# Reading a Helical Binder Against a Viral Hydrolase, One Mutation at a Time

What can a binder do with a proline? Its side chain is a stiff, nonpolar ring closed back onto its own backbone, so it offers a surface to lean on and little else. One such proline sits in the site we study here, among leucines, alanines, valines and a methionine. The target is an aminoacyl-tRNA hydrolase from Colossusvirus, possibly just one domain of it. The binder is a 76-residue minibinder made of helices.

Target sequence: MTPIPTDLTCFQLVRIDLASLNPGKGMAQTNHVGSKLVYDSRKWDPMQTAWVEMWLEEADGFGTVFTYGATLEQMRAAVMLGKAVGTPAAIINDPTYPLRDGATLHSLSLETAAYVFGSRAVIMPLMKLLGLEWHP

Starting binder sequence: DYDDLYGRRMVNFLKTLYDYMKKHGKDDKEFAERILEVAEDIFEVFKEELDLSPEFLEELRRELDAMRRFIRRRFR

Here is the predicted structure of the unmutated complex.
């Protein structure tokens, strides 16, 4: 028998260190996080898949999300620590992120966002350690 | 067995935090102390929620003690 957390939360991290970032790109990246979390959850073991189903039922289609701004290094650390403590976590790679270099627009593959998903009691101390931007 | 799975995972997590402390807290006492605080906070959560055996609780306490000794020796 495996305990099911009652404080399930998606901790989404969005890059704040991209030179061409704007609010629209940031919001698009958070949309990717939500989609990727649900998509990935179908591949997890059944217990953790059930966590996402419980989380989605909280508000009839979505659950609690805390959003943090992070550098790439912070985002990688958050995912590494989340995985180490046993919570689902992943970096979202956007294969076609647009970057402007003068008059030229480039399309690059970048690590743009991430999630760490699980019990708030377990994950919140990890987020505090990293000194992330935003959330409260 | 649930105890073996969760106990080993939690011990490995504290070892991971200790490695993180050695790499990123070796020249920053305040940060090393914050890593220790996180380890202590999560240990209390594990104690309350996971019903770990006395053997695993002792292993976890040993990892916490190792972090405490590292800070003492590194910064004194």
């Amino acid at each position: 028998m495996t305990p099911i957390p009652t404080d399930l939360t998606c901790f989404q991290l969005v890059r704040i260190d991209l030179a061409s970032l704007n609010p629209g790109k940031g919001m698009a990246q958070t949309n990717h996080v939500g989609s990727k979390l649900v998509y990935d959850s179908r591949k997890w073991d059944p217990m953790q898949t059930a966590w996402v189903e419980m989380w989605l039922e909280e508000a009839d289609g979505f659950g609690t999300v805390f959003t943090y701004g992070a550098t790439l290094e912070q985002m990688r650390a958050a995912v590494m620590l989340g995985k180490a403590v046993g919570t689902p976590a992943a970096i979202i790679n956007d294969p076609t992120y647009p970057l402007r270099d003068g008059a030229t627009l480039h399309s690059l593959s970048l690590e743009t966002a991430a999630y760490v998903f699980g019990s708030r009691a377990v994950i919140m101390p990890l987020m505090k350690l990293l000194g992330l931007e935003w959330h409260p | 067995d649930y105890d073996d799975l969760y106990g080993r995972r939690m011990v490995n997590f504290l070892k991971t935090l200790y490695d993180y402390m050695k790499k990123h807290g070796k020249d920053d006492k305040e940060f090393a102390e914050r890593i220790l605080e996180v380890a202590e906070d999560i240990f209390e959560v594990f104690k309350e929620e996971l019903d770990l055996s006395p053997e695993f609780l002792e292993e976890l306490r040993r990892e916490l003690d190792a972090m405490r000794r590292f800070i003492r020796r590194r910064f004194r």

The proline is P125 of the target. In the starting model, binder residues V38 and I42, both on helix 2, rest against it. Helix 1 of the binder lays F13 against target A84, V85 and L126, and Y20 against target A77 and M80. F31 and I35, on helix 2, meet target L129.

Structures and binding changes alike come from a computational model; nobody has observed them in an experiment. Each mutant is compared with the baseline, the best design so far, and replaces it only if predicted to bind better.

## D41->E

Binder residue 41 is on helix 2, one position before I42. In the baseline, D41 has no lasting contact with the target. Does D41->E improve binding, or is it a liability?

Prediction: it improves binding, and E41 joins the baseline. The new side chain rests against target P125. Glutamate carries the same charge as aspartate on a longer chain, so the likely gain is reach.

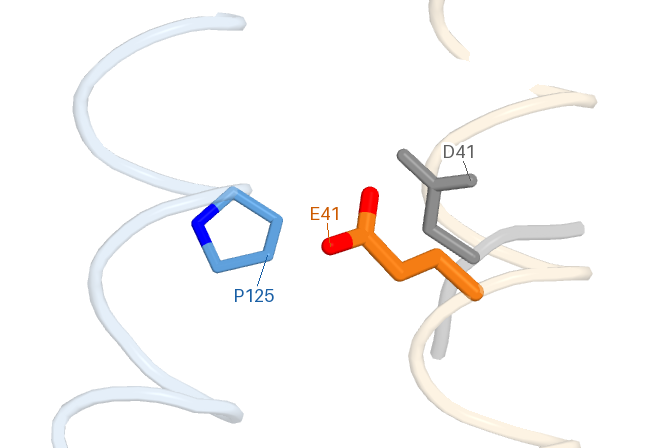
Close-up of D41->E, with the old side chain in gray, the new one in orange and target residue P125 in blue. Here and below, any dashes link polar atoms that lie close in one sampled model; the text follows the consensus of the predictions, so the two can differ.

## Y20->F + E41->D + V45->A

Y20, on helix 1, touches target M80 and L130. On helix 2, E41 touches target P125, and V45 lightly meets target A121 and V122. Is Y20->F + E41->D + V45->A harmful or helpful?

Prediction: harmful, apparently, and by a large margin. The baseline stands. The model cannot place this mutant with confidence, so there are no new contacts to read. The three mutations remove a hydroxyl, some reach and some nonpolar bulk, and nothing here tells us which loss matters.

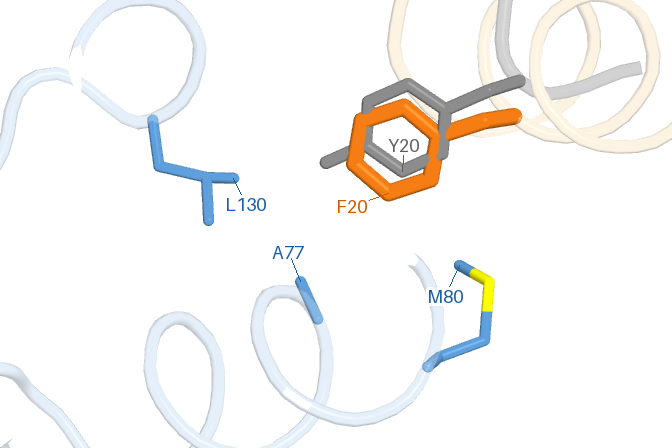
Close-up of Y20->F, with target residues A77, M80 and L130.

## F13->E

F13 sits on helix 1 of the binder, its ring against target A84, V85 and L126. Explain how F13->E changes binding to the target.

Prediction: it erodes binding severely, and the baseline keeps F13. No trustworthy pose emerges. This mutation stands alone, so the inference is fairly clean: a negative charge is probably a poor replacement for an aromatic ring facing three nonpolar residues.

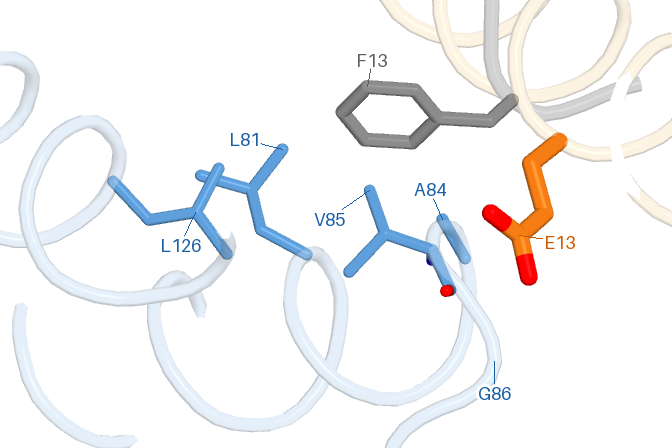
Close-up of F13->E, with target residues L81, A84, V85, G86 and L126.

## F31->L + I35->T + E41->D

All three positions are on helix 2. F31 and I35 both press on target L129, while E41 rests on target P125. Does F31->L + I35->T + E41->D improve binding, or is it a liability?

Prediction: it's a liability, a plain one, and the baseline is unchanged. L31 and T35 now only graze target L129, and D41 loses its contact with P125. Elsewhere, binder Y20 trades target M80 for L129, I42 picks up P125, and Y2 lets go of target M1. The weaker hold on L129 probably contributes, but the mutations cannot be separated.

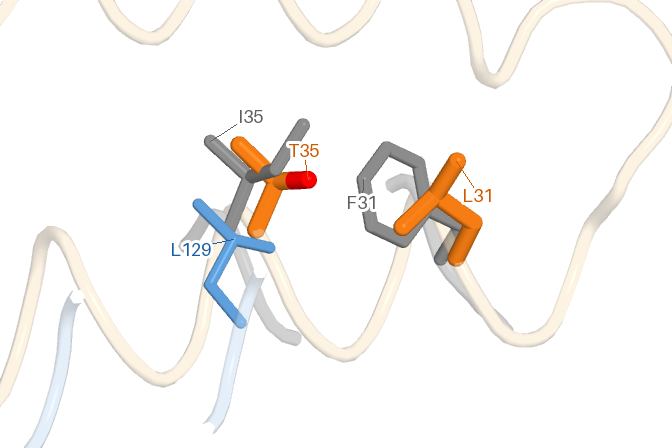
Close-up of F31->L and I35->T, with target residue L129.

## D3->S + F31->W

D3, near the start of helix 1, has no lasting target contact. F31, on helix 2, lies against target L129. Is D3->S + F31->W harmful or helpful?

Prediction: harmful, apparently, and strongly so. F31 and D3 stay in the baseline. The model offers no reliable pose, so the contacts cannot say whether the larger tryptophan, the lost charge at residue 3, or the pair is to blame.

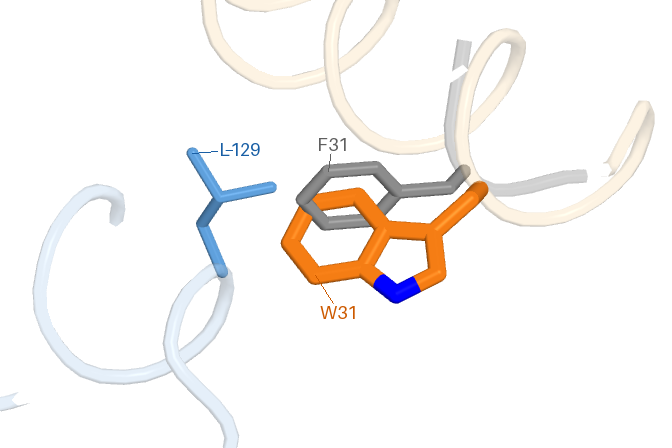
Close-up of F31->W, with target residue L129.

## D3->R + E49->L

D3 again touches nothing steadily. E49, farther along helix 2, only grazes target M1. Explain how D3->R + E49->L changes binding to the target.

Prediction: it erodes binding by a large amount, and the baseline stays put. Yet R3 makes no lasting contact either, and L49 merely grazes target P3 instead of M1. The contacts do not account for so large a drop.

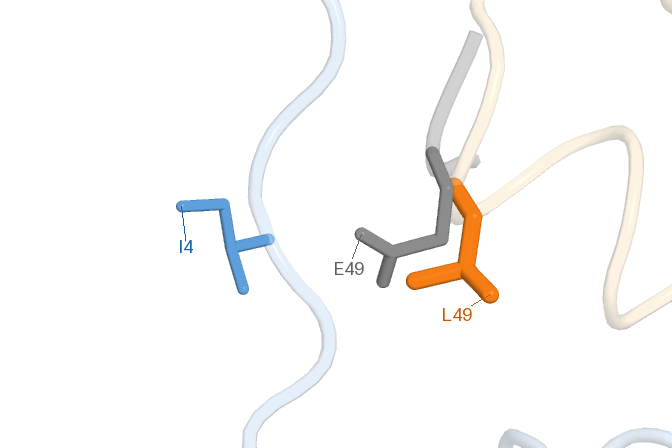
Close-up of E49->L, with target residue I4.

## R9->I + V38->L

R9, on helix 1, packs against target V85 and G86. V38, on helix 2, packs against target P125. Does R9->I + V38->L improve binding, or is it a liability?

Prediction: it's a liability, and a large one, so R9 and V38 remain. No dependable pose is available. One mutation removes a polar, charged group and the other adds bulk; either could be the problem, and this mutant cannot tell us which.

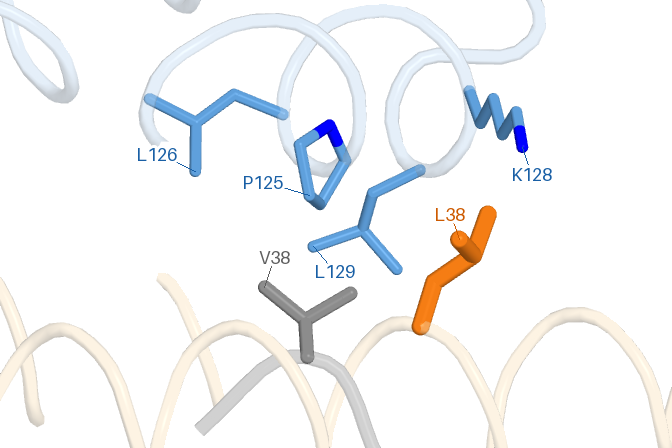
Close-up of V38->L, with target residues P125, L126, K128 and L129.

## D1->S + R9->Q

D1, in the loop before helix 1, has no steady target contact. R9 still packs against target V85 and G86. Is D1->S + R9->Q harmful or helpful?

Prediction: helpful, apparently. Both mutations enter the baseline. Q9 keeps the contacts with target V85 and G86, and its side chain adds a hydrogen bond to the backbone of target K83. That bond is a plausible source of the gain, though S1, which touches nothing steadily, cannot be excluded.

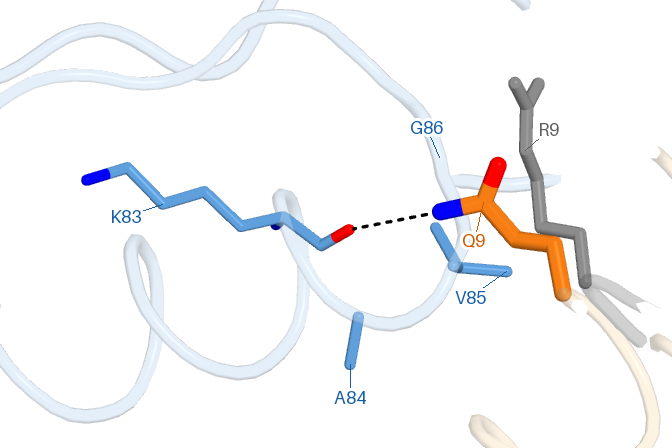
Close-up of R9->Q, with target residues K83, A84, V85 and G86.

## F31->G + E49->D

On helix 2, F31 packs against target L129, and E49 grazes target M1 and P3. Explain how F31->G + E49->D changes binding to the target.

Prediction: it erodes binding heavily, and the baseline holds. G31 no longer reaches the target at all. D49 settles more firmly on target P3, while binder Y20 loses target M80. Glycine has no side chain to offer L129, which probably hurts, although E49->D came along with it.

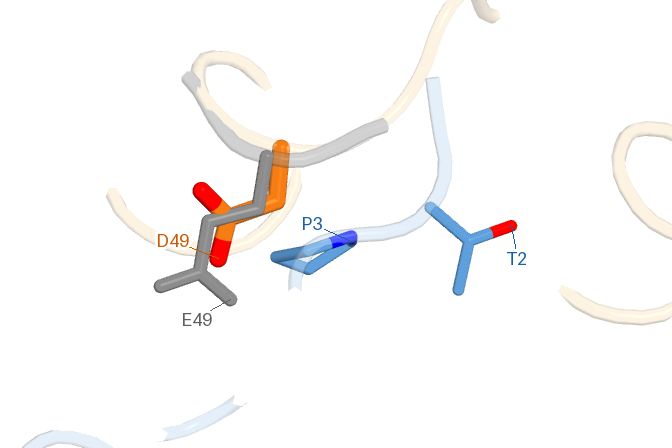
Close-up of E49->D, with target residues T2 and P3.

## T16->V + I35->A + V38->A

T16, on helix 1, lies against target A84. On helix 2, I35 touches target L129 and V38 touches target P125. Does T16->V + I35->A + V38->A improve binding, or is it a liability?

Prediction: it improves binding, and all three mutations join the baseline. V16 keeps A84, A38 keeps P125, and A35 only brushes L129. Binder Y20 now also reaches target A77, L81 and L130, while Q9 gives up G86. The broader contact of Y20 may explain the gain, but no single mutation can claim it.

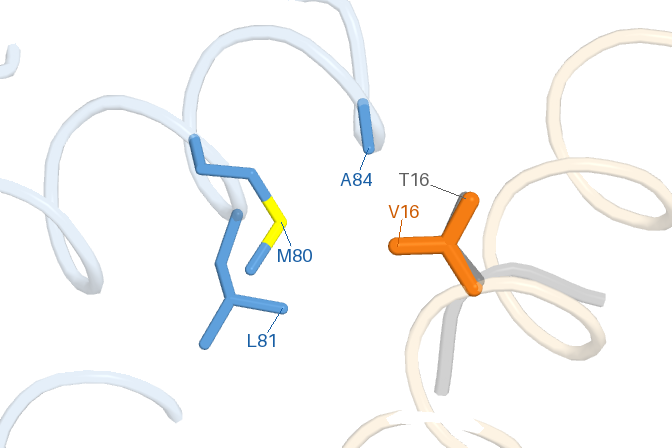
Close-up of T16->V, with target residues M80, L81 and A84.

## Y20->F + A35->F

Y20, on helix 1, now spans target A77, M80, L81 and L130. A35, on helix 2, lightly meets target L129. Is Y20->F + A35->F harmful or helpful?

Prediction: harmful, apparently, by a wide margin. Y20 and A35 stay in the baseline. The model finds no pose it trusts. The suspects are a missing hydroxyl at 20 and a large ring at 35, and this mutant alone does not separate them.

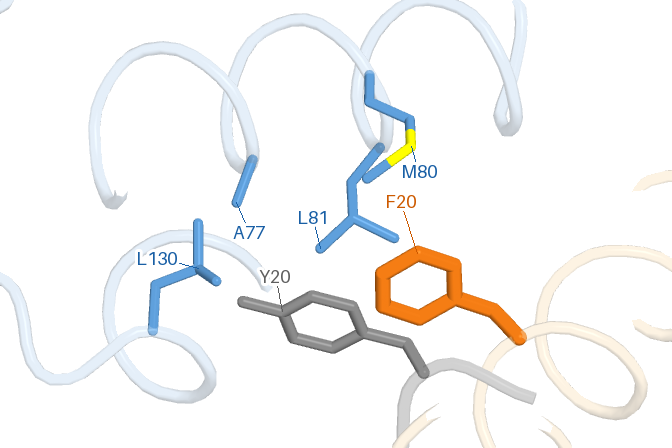
Close-up of Y20->F, with target residues A77, M80, L81 and L130.

## E58->R

E58 is on helix 3 of the binder and makes no steady contact with the target. Explain how E58->R changes binding to the target.

Prediction: it leaves binding about as it is, and the baseline keeps E58. R58 finds no lasting contact either. Even a reversed charge seems to matter little this far from the interface.

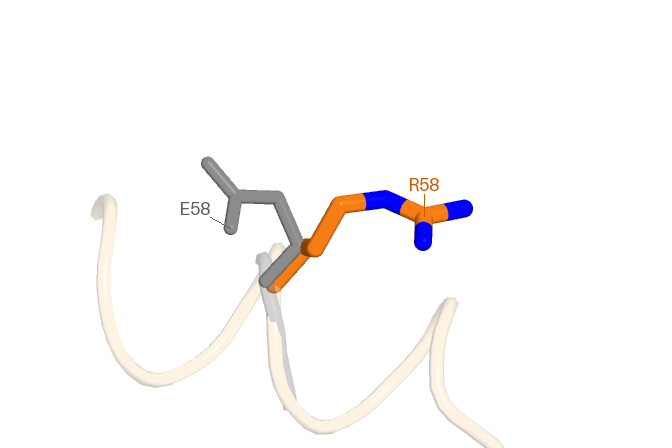
Close-up of E58->R, where no target residue is close enough to be drawn.

## L5->A + Y20->F + E49->I

L5, on helix 1, and E49, on helix 2, have no steady target contact. Y20 holds target A77, M80, L81 and L130. Does L5->A + Y20->F + E49->I improve binding, or is it a liability?

Prediction: neither; it's about neutral, and the baseline is kept. F20 retains all four of those target residues and adds L129, while I49 grazes target P3. The aromatic ring seems to do most of the work at 20, with the hydroxyl dispensable in this setting. That shifts suspicion for the previous Y20->F mutant toward its partner, A35->F.

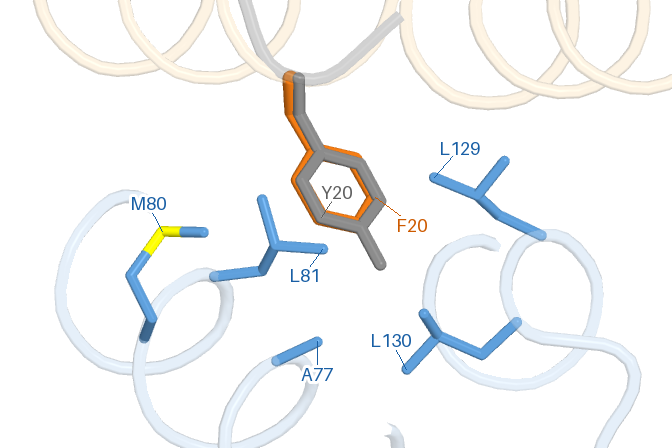
Close-up of Y20->F, with target residues A77, M80, L81, L129 and L130.

## E49->I

Now the helix 2 mutation comes alone; E49 has no steady target contact. Is E49->I harmful or helpful?

Prediction: neither, apparently, so E49 stays in the baseline. I49 does pack against target P3, a sensible nonpolar pairing, but the extra contact brings no clear predicted gain.

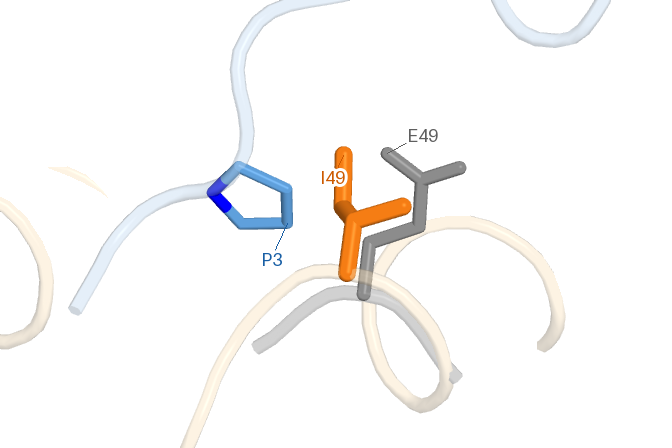
Close-up of E49->I, with target residue P3.

## Y6->L + F31->W

Y6, on helix 1, hydrogen-bonds to target T2 and packs against it. F31, on helix 2, packs against target L129. Explain how Y6->L + F31->W changes binding to the target.

Prediction: it erodes binding plainly, and the baseline stands. L6 loses T2 altogether. W31 keeps L129, and binder A35 and A38 now reach it too, while R34 lets it go. A leucine side chain cannot hydrogen-bond, so the loss at T2 is a likely cause, though not an isolated one.

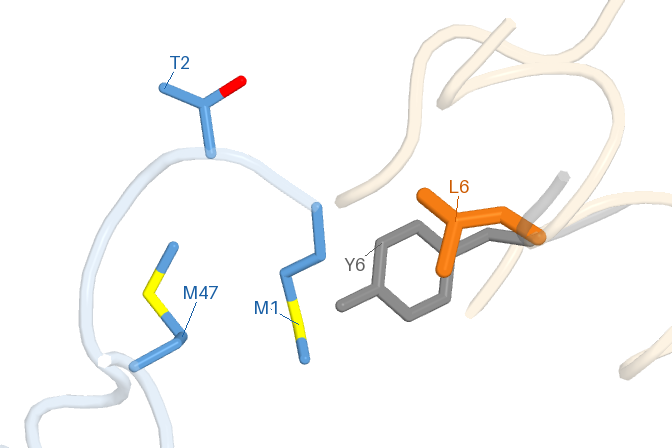
Close-up of Y6->L, with target residues M1, T2 and M47.

## F13->M + Y20->M + V45->F

On helix 1, F13 covers target A84, V85 and L126, and Y20 covers target A77, M80, L81 and L130. V45, on helix 2, meets target A121. Does F13->M + Y20->M + V45->F improve binding, or is it a liability?

Prediction: it's a liability, and a large one; the baseline does not move. No confident placement comes back. Methionine is nonpolar but not aromatic, so two rings vanish from helix 1 while one appears on helix 2. Which change does the damage is unknown.

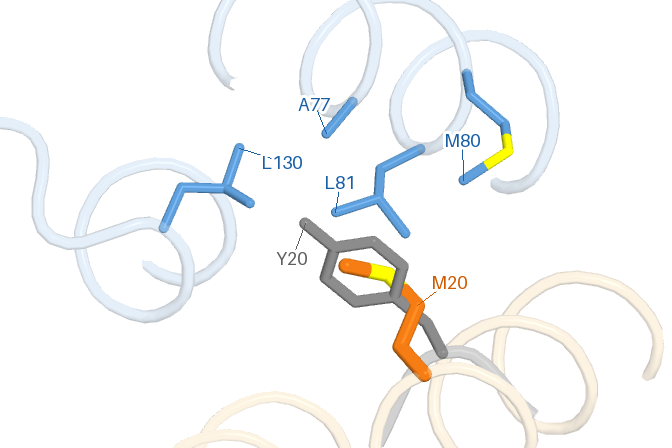
Close-up of Y20->M, with target residues A77, M80, L81 and L130.

## A38->Y

A38, on helix 2, is a small side chain resting on target P125. Is A38->Y harmful or helpful?

Prediction: harmful, apparently, to a plain degree, and A38 stays. Y38 touches more of the target: P125, L126 and L129. Binder E37 even gains a salt bridge with target K128. But Y6 loses its packing on target T2, F13 loses L126, and I42 swaps P125 for V122. The bulky ring probably costs its neighbors more than it earns.

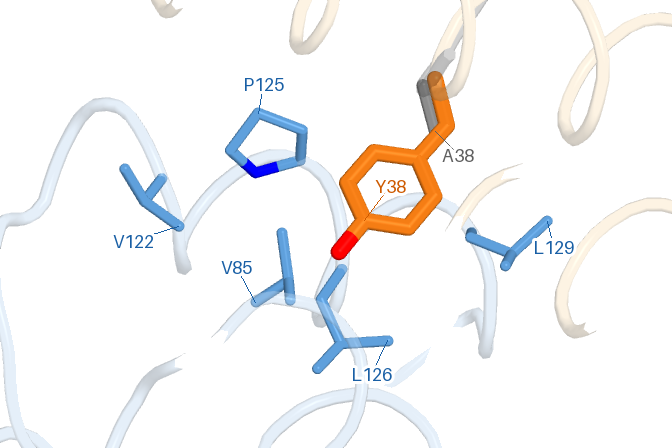
Close-up of A38->Y, with target residues V85, V122, P125, L126 and L129.

## The best design

The overall best is the baseline that took in T16->V + I35->A + V38->A, on top of D41->E and D1->S + R9->Q. It is predicted to bind far better than the starting design, and its modelled interface is confident.

Final binder sequence: SYDDLYGRQMVNFLKVLYDYMKKHGKDDKEFAERALEAAEEIFEVFKEELDLSPEFLEELRRELDAMRRFIRRRFR

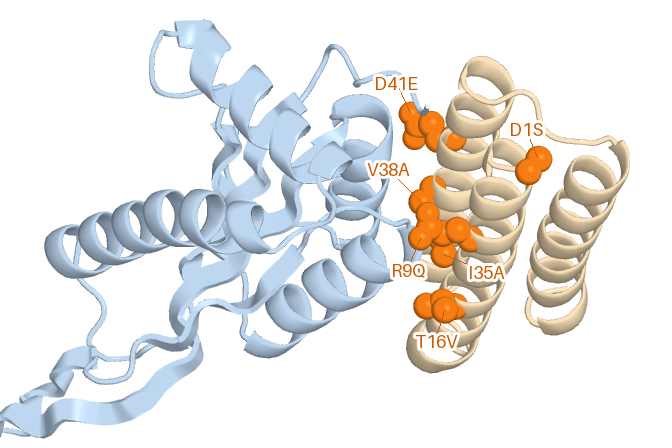
The whole final complex, with the target in pale blue, the binder in pale orange, and the side chains that differ from the start as orange spheres.

## What this target wants from a binder

The predictions favor an aromatic, nonpolar helix 1. Keep F13 against target A84, V85 and L126, and keep charge away from it: glutamate there, tested alone, is strongly disfavored. Residue 20 wants a ring over target A77, M80, L81 and L130; phenylalanine can serve in place of tyrosine, at least in one mutant. Y6 looks valuable for target T2, though its replacement was never tested alone. Glutamine at 9 and valine at 16 belong to favored combinations, so their separate shares remain open.

On helix 2, phenylalanine at 31 is the safest choice against target L129. Leucine, tryptophan and glycine all appear in weaker mutants, always with companions. Near target P125, the predictions favor glutamate over aspartate at 41 and a small alanine over tyrosine at 38. Alanine also sits in the best design at 35, where threonine and phenylalanine appear only in losing combinations. Be cautious at 45, and at 3 even though it lacks a steady contact: every mutant that changes either does much worse, but never by that mutation alone.

Residues 49 and 58 tolerate the single changes tried, so they are less promising places to seek gains. Above all, avoid counting contacts as if they were affinity. Tyrosine at 38 gathers more of them and is still predicted to bind less well, because an interface is shared, and one crowded position can unsettle the rest.